User: Which surface of the target, an acylphosphatase from an unclassified Nocardioides, does this nanobody cover?

Target: MSRAVEVKVSGEVQGVSFRWYAAQEAVRLELVGWIRNEPDGSVLGHFEGPTDAVEQMLAWCRDGSPSAHVSALAVRDVPLTDASDFRVDH

Starting nanobody: QVQLQESGGGSVQPGGSLTLSCAASGYTSSIIVMGWFRQAPGKENEGVAAISIDRGITTYADSVKGRFTISRDNAKDTVYLRMNSLKPEDTAIYYCASINRDSRTGFDYSYWGQGTQVTVSS

Folding the sequences together gives this model.
């Protein structure tokens, strides 16, 4: 069963390699989608794949990269996109 | 145990191309992700690209996006990095690394190759 989510990650999450570490975890979990920095200092991600893999990805986002300090996650379900890779956007 | 061996490094002029290979041996069925990293003189090791072994899901660092392509052979024992439009800033030692199912963390690479030098100079 597949699920797609959009996640806004707030806190000290830019400038700490968050997007690269998230992309590595997404690839390990066989998830597709994208991740980018937002002008307000947050990170926005789209994670799509099996429901259990998406849930593991959300759990990872609560801790974030080694140097990150995550203060909040906002999660919403979104339509599937049939993406084929995981992109790191700017 | 897994052993990783890089090959294909060398010297090339700016705008040139190279393809790196990484051959895995040993308990290769435990590998779930393979990736390429690089370290330029005086700089920290940085991730370049990664691929999941089963479904071939790929990701790239911003600095190489659109120029480099990671792929794997059908046997899933060898991973390639095709590097096009090379720039002097791509000069580095390139390392192959793997995440295996017996690793304690989901994104820490447990096994590393010895590295292969890529030099881009006019």
């Amino acid at each position: 069963m597949s699920r797609a989510v959009e996640v806004k990650v707030s806190g000290e999450v830019q400038g700490v390699s968050f997007r690269w570490y998230a992309a590595q975890e997404a690839v390990r979990l066989e998830l597709v989608g994208w991740i980018r920095n937002e002008p307000d200092g947050s990170v926005l991600g789209h994670f799509e794949g099996p429901t259990d893999a998406v849930e593991q990805m959300l759990a990872w986002c609560r801790d974030g990269s080694p140097s990150a300090h995550v203060s909040a996650l906002a999660v919403r379900d979104v339509p599937l996109t049939d993406a084929s890779d995981f992109r790191v956007d700017h | 145990q897994v052993q990783l061996q890089e090959s294909g490094g060398g010297s090339v002029q700016p705008g040139g191309s190279l393809t790196l290979s990484c051959a895995a041996s040993g308990y290769t069925s435990s590998i779930i992700v393979m990736g390429w990293f690089r370290q330029a003189p005086g700089k920290e090791n940085e991730g370049v690209a990664a691929i999941s072994i089963d479904r071939g899901i790929t990701t790239y660092a911003d600095s190489v996006k659109g120029r480099f392509t990671i792929s794997r052979d059908n046997a899933k024992d060898t991973v390639y990095l095709r590097m096009n439009s090379l720039k002097p800033e791509d000069t580095a030692i390139y390392y192959c690394a793997s995440i295996n199912r017996d690793s304690r963390t989901g994104f820490d690479y447990s096994y590393w190759g010895q590295g292969t030098q890529v030099t881009v100079s006019s």

Model: It covers a helical face, including target Y21, Q24, V27 and R28, and the loops around E30 and F86. The nanobody's CDR1 and CDR3 meet the helical face, while CDR2 and nearby framework reach the loops. Numbering is sequential along each chain, not an antibody scheme.

Every structure and binding outcome here is computed, not measured. Each round edits the parent, the best nanobody so far.

User: I'm worried D54R+F107L might wreck binding. Should I be?

Model: Somewhat: binding is predicted to worsen. In CDR2, D54 sits near the like charge of target E30, and arginine turns that into a salt bridge. In CDR3, however, F107 rests against target Y21 and W60, whereas leucine only grazes W60. That lost packing may outweigh the charge pairing. The parent stays.

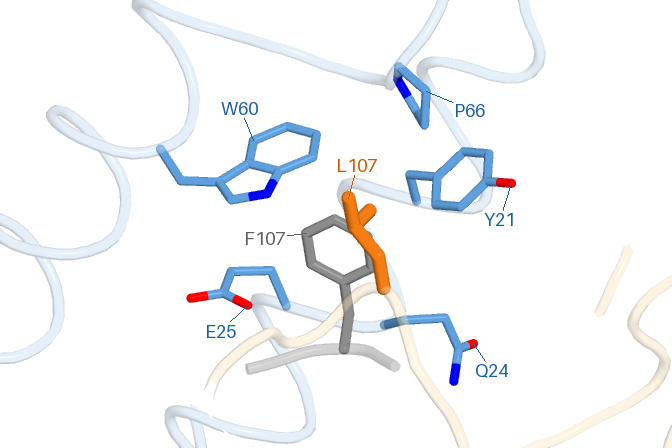
F107L near target Y21 and W60, with the old side chain gray, the new one orange and target residues blue. Here and below, any dashes link polar atoms that lie close in one sampled model; the description keeps to bonds found in a majority of the models.

User: Does D54R+F107N leave binding unchanged?

Model: No, predicted binding goes up. R54 again pairs with target E30, and N107 gives up W60 but keeps Y21. Only position 107 differs from the previous round, so asparagine suits it better than leucine, perhaps by retaining that Y21 contact. Both edits enter the parent.

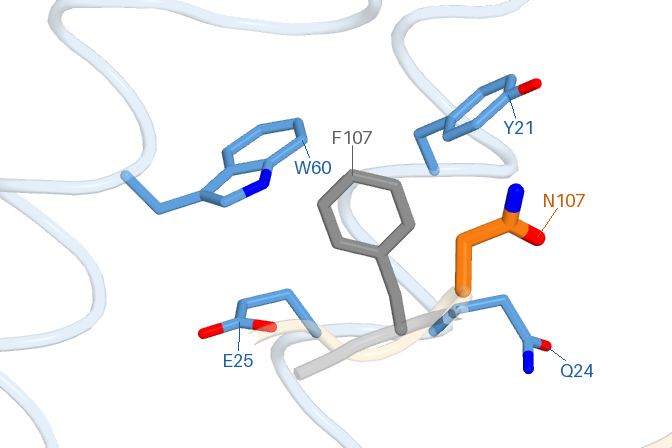
F107N beside target Y21, Q24, E25 and W60.

User: How would you characterise the impact of R54Y+T105Q on the bound state?

Model: The modelled bound state is strongly destabilised. Neutral tyrosine loses the salt bridge and hardly reaches target E30. In CDR3, T105 brushes target E25 and R28, while glutamine finds no lasting partner. The lost charge is a plausible cause, though the edits aren't separated. Neither is kept.

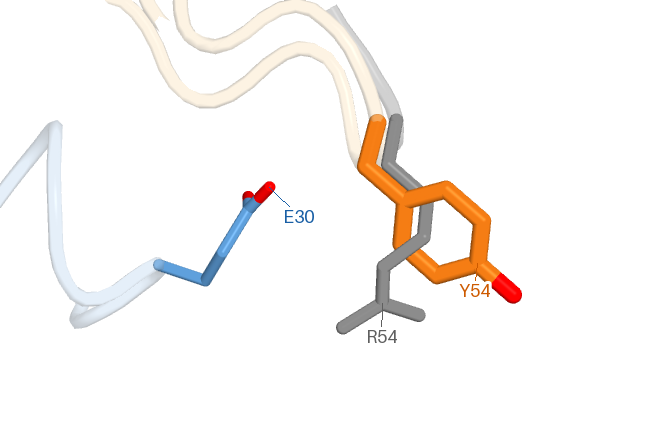
R54Y beside target E30.

User: Quick q: does V33I+Y109V make the binder bind the target better?

Model: No, it is predicted to bind far worse, with no reliable bound arrangement. In the parent, CDR1's V33 lies against target V27 and R28, and CDR3's Y109 hydrogen-bonds to Q24. Isoleucine adds bulk and valine cannot make that side-chain bond, so either could be responsible. The parent stands.

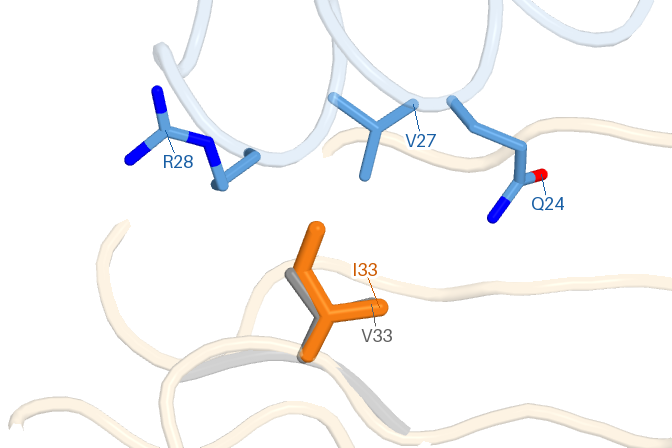
V33I drawn on the parent's pose, near target Q24, V27 and R28.

User: I'm worried T105Q+N107S might wreck binding. Should I be?

Model: Yes, predicted binding drops. Yet Q105 skims target E25 and R28 as threonine does, and S107 still meets Y21. The contacts don't explain the loss, and both edits are dropped.

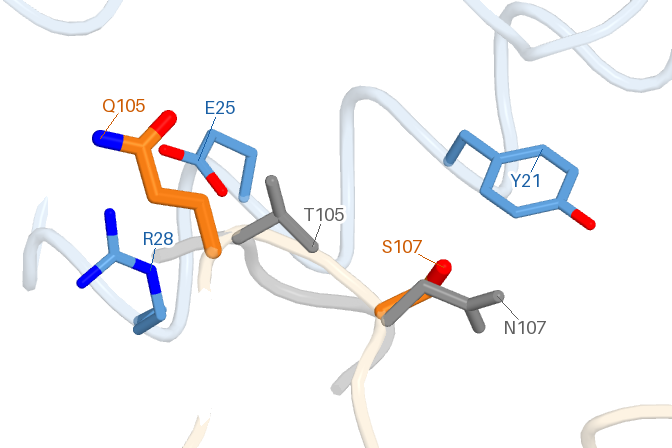
N107S and T105Q near target Y21, E25 and R28.

User: Does R54K+T105S leave binding unchanged?

Model: Yes, about unchanged in the prediction. K54 replaces arginine's packing and salt bridge with a backbone hydrogen bond to target E30, and S105 remains marginal to E25 and R28. Lysine keeps a positive charge near the glutamate, which may matter more than the exact bridge. The parent is retained.

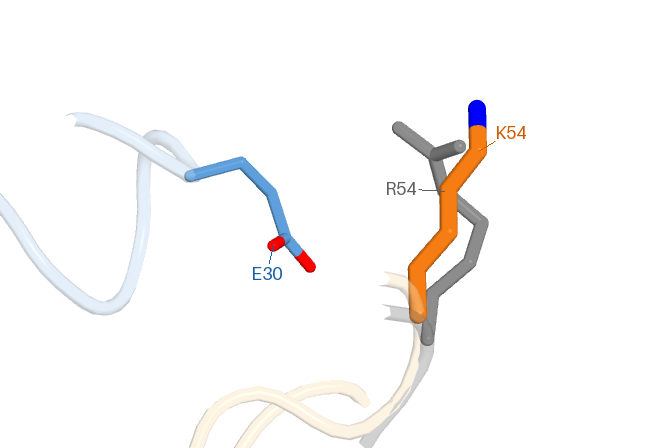
R54K beside target E30.

User: How would you characterise the impact of S52R+I57M on the bound state?

Model: It is predicted to be destabilised. In CDR2, S52 hydrogen-bonds to target E30; arginine forms a salt bridge there and reaches the backbone of V27 and R28. But M57 trades isoleucine's packing on target E30, V32 and D85 for V27, and the nanobody's R55 swaps its backbone bond and packing with E30 for a salt bridge. Extra charge pairs apparently don't make up for the altered fit. Neither edit stays.

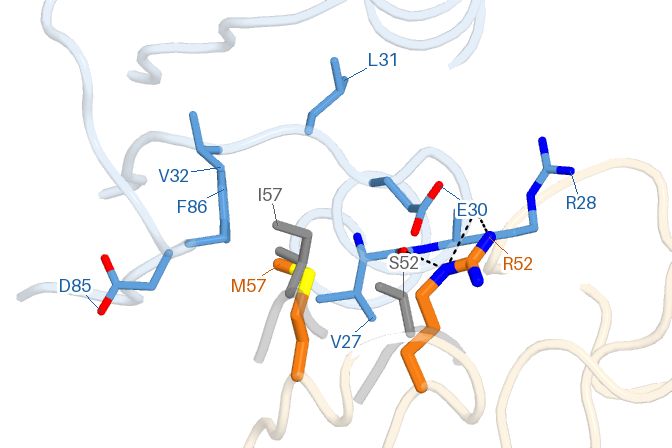
I57M and S52R among target V27, R28, E30, V32 and D85.

User: Quick q: does R55N+N107K make the binder bind the target better?

Model: No, predicted binding is far worse, and no trustworthy pose emerges. The parent's R55 lies against target E30 and bonds to it through the backbone, while N107 meets Y21. The edits remove a positive charge near E30 and add one near target R28. Either might hurt, and both are discarded.

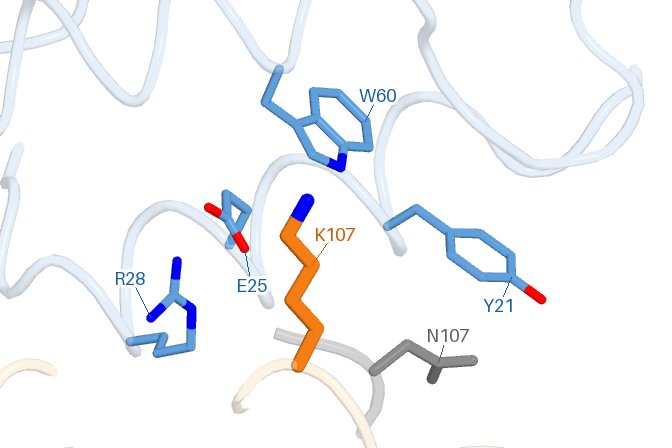
N107K drawn on the parent's pose, near target Y21, E25, R28 and W60.

User: I'm worried I57Y+T58V might wreck binding. Should I be?

Model: Yes, it is expected to weaken. Y57 keeps target D85, gains V27 and bonds to the backbone of S84, but leaves E30 and V32. Next along CDR2, V58 loses threonine's backbone-to-backbone hydrogen bond with target F86. Valine has the same backbone groups, so this suggests the segment shifts. The parent carries on.

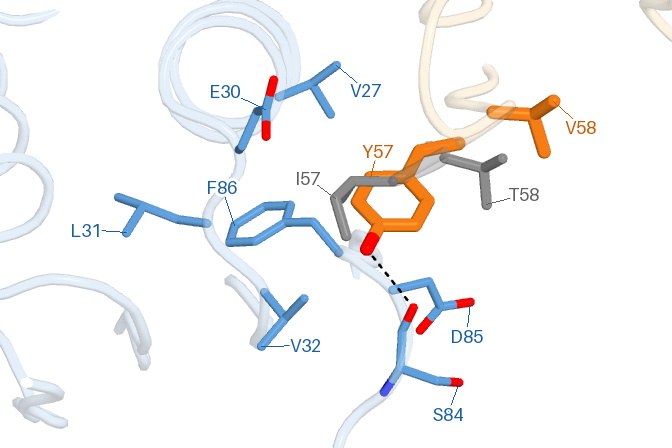
I57Y and T58V near target V27, V32, S84, D85 and F86.

User: Does S52K+T105F leave binding unchanged?

Model: No, computed binding falls sharply, and the nanobody has no dependable placement. The parent's small S52 bonds to target E30, and T105 lightly contacts E25 and R28. Both replacements are much larger, so crowding is possible at either site. Neither is kept.

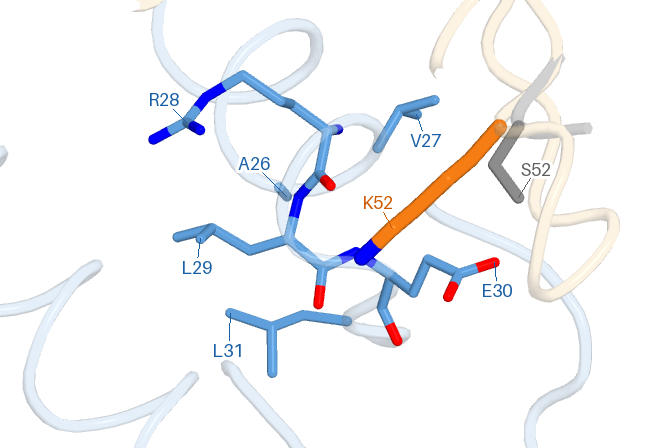
S52K drawn on the parent's pose, near target V27, R28 and E30.

User: How would you characterise the impact of I99L+S103A on the bound state?

Model: The modelled bound state is stabilised. In CDR3, I99 only brushes target R28, whereas leucine settles against it; A103 stays as peripheral to R28 as serine. The nanobody's N107 also gains contact with Q24 and a bond to Y21's backbone, although V33 leaves R28 and D62 loses its salt bridge with target R19. Leucine's branching may better fit arginine's hydrocarbon stem, but neither edit is tested alone. Both join the parent.

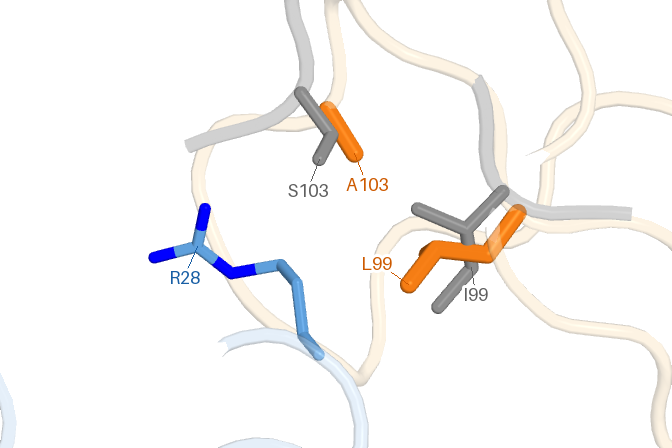
I99L and S103A beside target R28.

User: Quick q: does M34V+D102S make the binder bind the target better?

Model: No, predicted binding stays about the same. Neither position 34 in CDR1 nor 102 in CDR3 holds a steady target contact, before or after. N107 loses its newly gained contacts, while D62 regains target R19. The parent is unchanged.

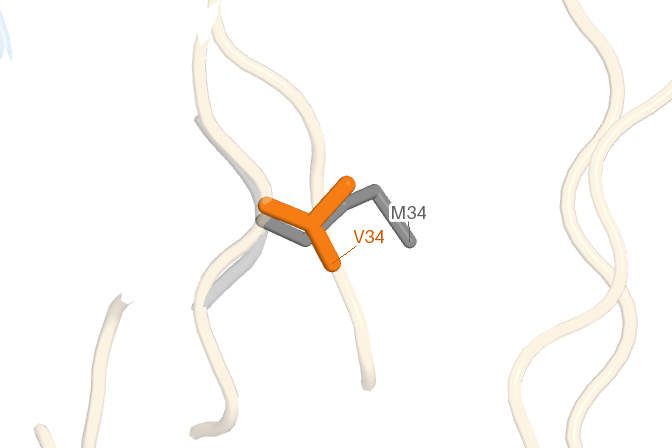
M34V, with no target residue close enough to draw.

User: I'm worried V33L+R54T might wreck binding. Should I be?

Model: Yes, a large loss is predicted. L33 adds target R28 to valine's contact with V27, but T54 gives up the salt bridge and scarcely meets E30. As with tyrosine, losing the positive charge at 54 is a likely contributor, though leucine's bulk may share the blame. Both are dropped.

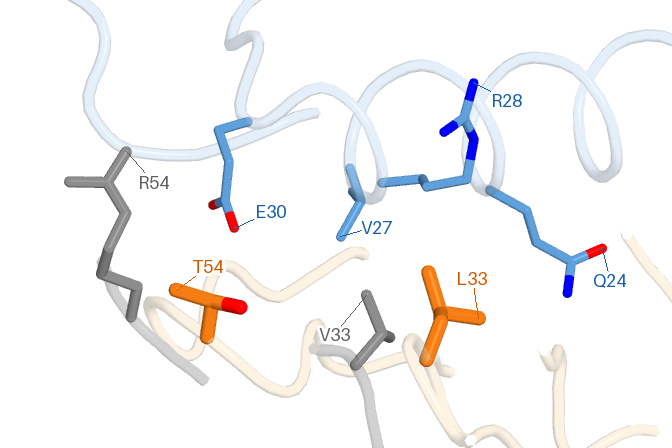
V33L and R54T near target Q24, V27, R28 and E30.

User: Does M34V+R101E leave binding unchanged?

Model: Yes, essentially unchanged in the model. Positions 34 and 101 have no persistent target partner in either form, which probably explains why even a charge reversal in CDR3 is tolerated. N107 again loses Q24 and its bond to Y21, so those contacts look dispensable. The parent remains.

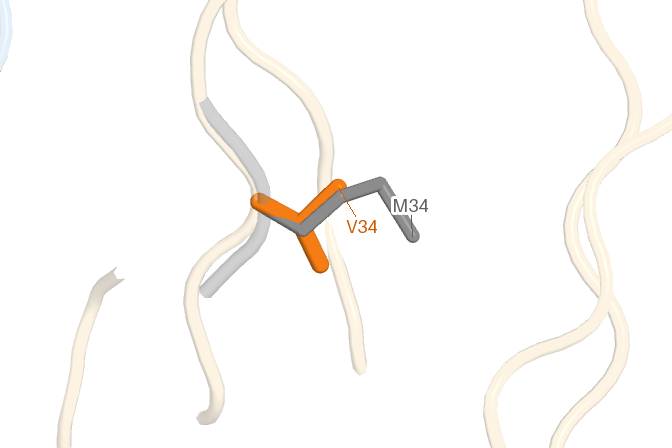
M34V, with no target residue within drawing range.

User: How would you characterise the impact of R54S+R55S on the bound state?

Model: The prediction is a less stable bound state. S54 hydrogen-bonds to target E30 in place of the salt bridge, and S55 keeps its packing there but loses the backbone bond. With both positive charges gone, neutral contacts seem an incomplete substitute. Neither edit carries forward.

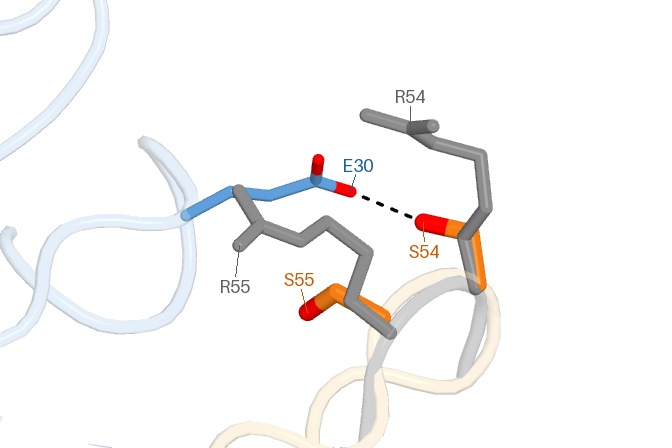
R55S and R54S beside target E30.

User: Quick q: does R104N+Y109R make the binder bind the target better?

Model: No, it is expected to bind much worse, and no convincing complex is modelled. In the parent's CDR3, R104 sits at the fringe of target R28, while Y109 both leans on and hydrogen-bonds to Q24. Replacing Y109 again accompanies the loss of a reliable pose, which suggests it matters, though it never changes alone. The parent stands.

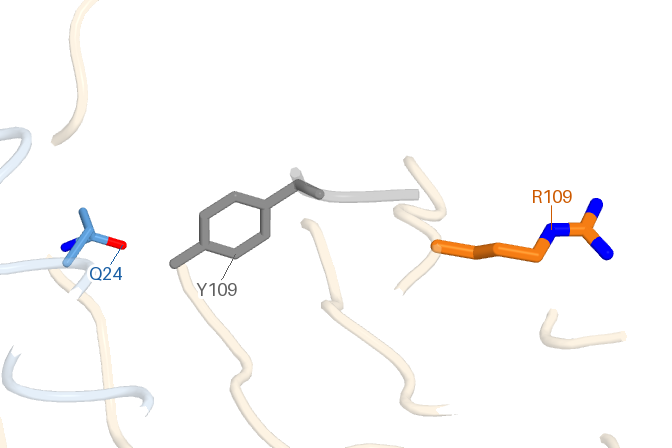
Y109R drawn on the parent's pose, beside target Q24.

User: I'm worried L99R+N100L might wreck binding. Should I be?

Model: Yes, predicted binding worsens greatly. R99 keeps leucine's contact with target R28, and adds a salt bridge to E25 and a bond to Q24's backbone, but it puts a positive charge close to R28's own. Position 100 has no steady contact either way. Repulsion may outweigh the new bonds, or L100 may disturb the loop. Both are discarded.

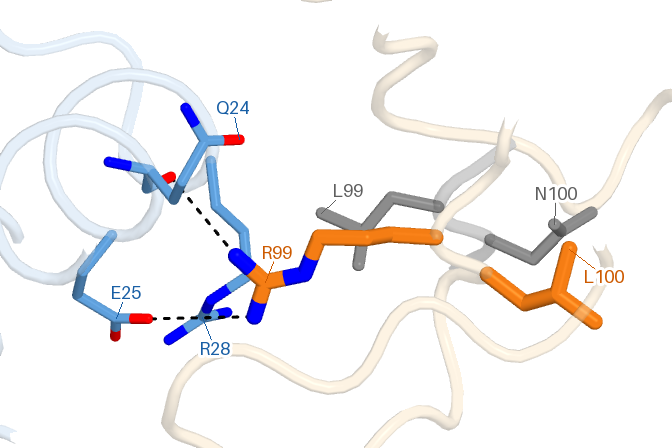
L99R and N100L near target Q24, E25 and R28.

User: Which design is best overall, and what does this target want from a binder?

Model: The best carries D54R+I99L+S103A+F107N. It has a confidently modelled interface and is predicted to bind far better than the starting nanobody.

Final nanobody: QVQLQESGGGSVQPGGSLTLSCAASGYTSSIIVMGWFRQAPGKENEGVAAISIRRGITTYADSVKGRFTISRDNAKDTVYLRMNSLKPEDTAIYYCASLNRDARTGNDYSYWGQGTQVTVSS

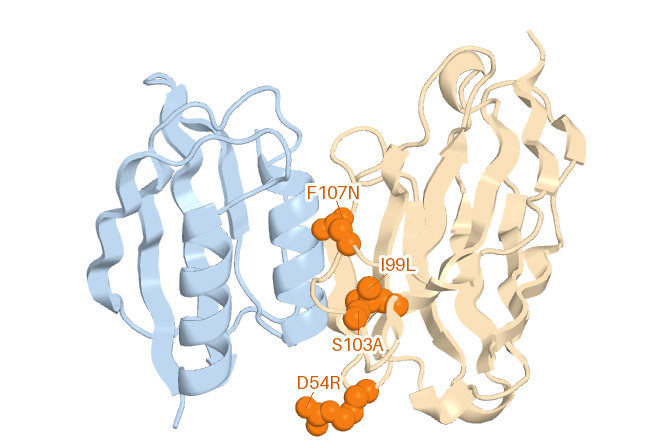
The final complex, with the target pale blue, the binder pale orange and side chains that differ from the start as orange spheres.

Around target E30, the predictions favor a positive side chain at nanobody position 54, arginine or lysine, flanked by a small hydrogen-bonding S52 and by R55. I57 supplies branched hydrophobic packing against target E30, V32 and D85, and T58 pairs its backbone with F86. The never-edited T59, D62 and K65 extend the interface to target A23, H90 and D89, respectively.

On the helical face, they favor compact V33 against target V27, uncharged L99 against R28, polar N107 at Y21, and Y109 with its ring and hydroxyl at Q24. Nanobody positions 34, 101 and 102 appear tolerant.

The predictions argue against removing the charge at 54, placing long positive side chains at 52, 99 or 107, enlarging 33, 57 or 105, and replacing Y109. Because the edits come in pairs, these warnings are inferences, and an added salt bridge alone is no guarantee of better predicted binding.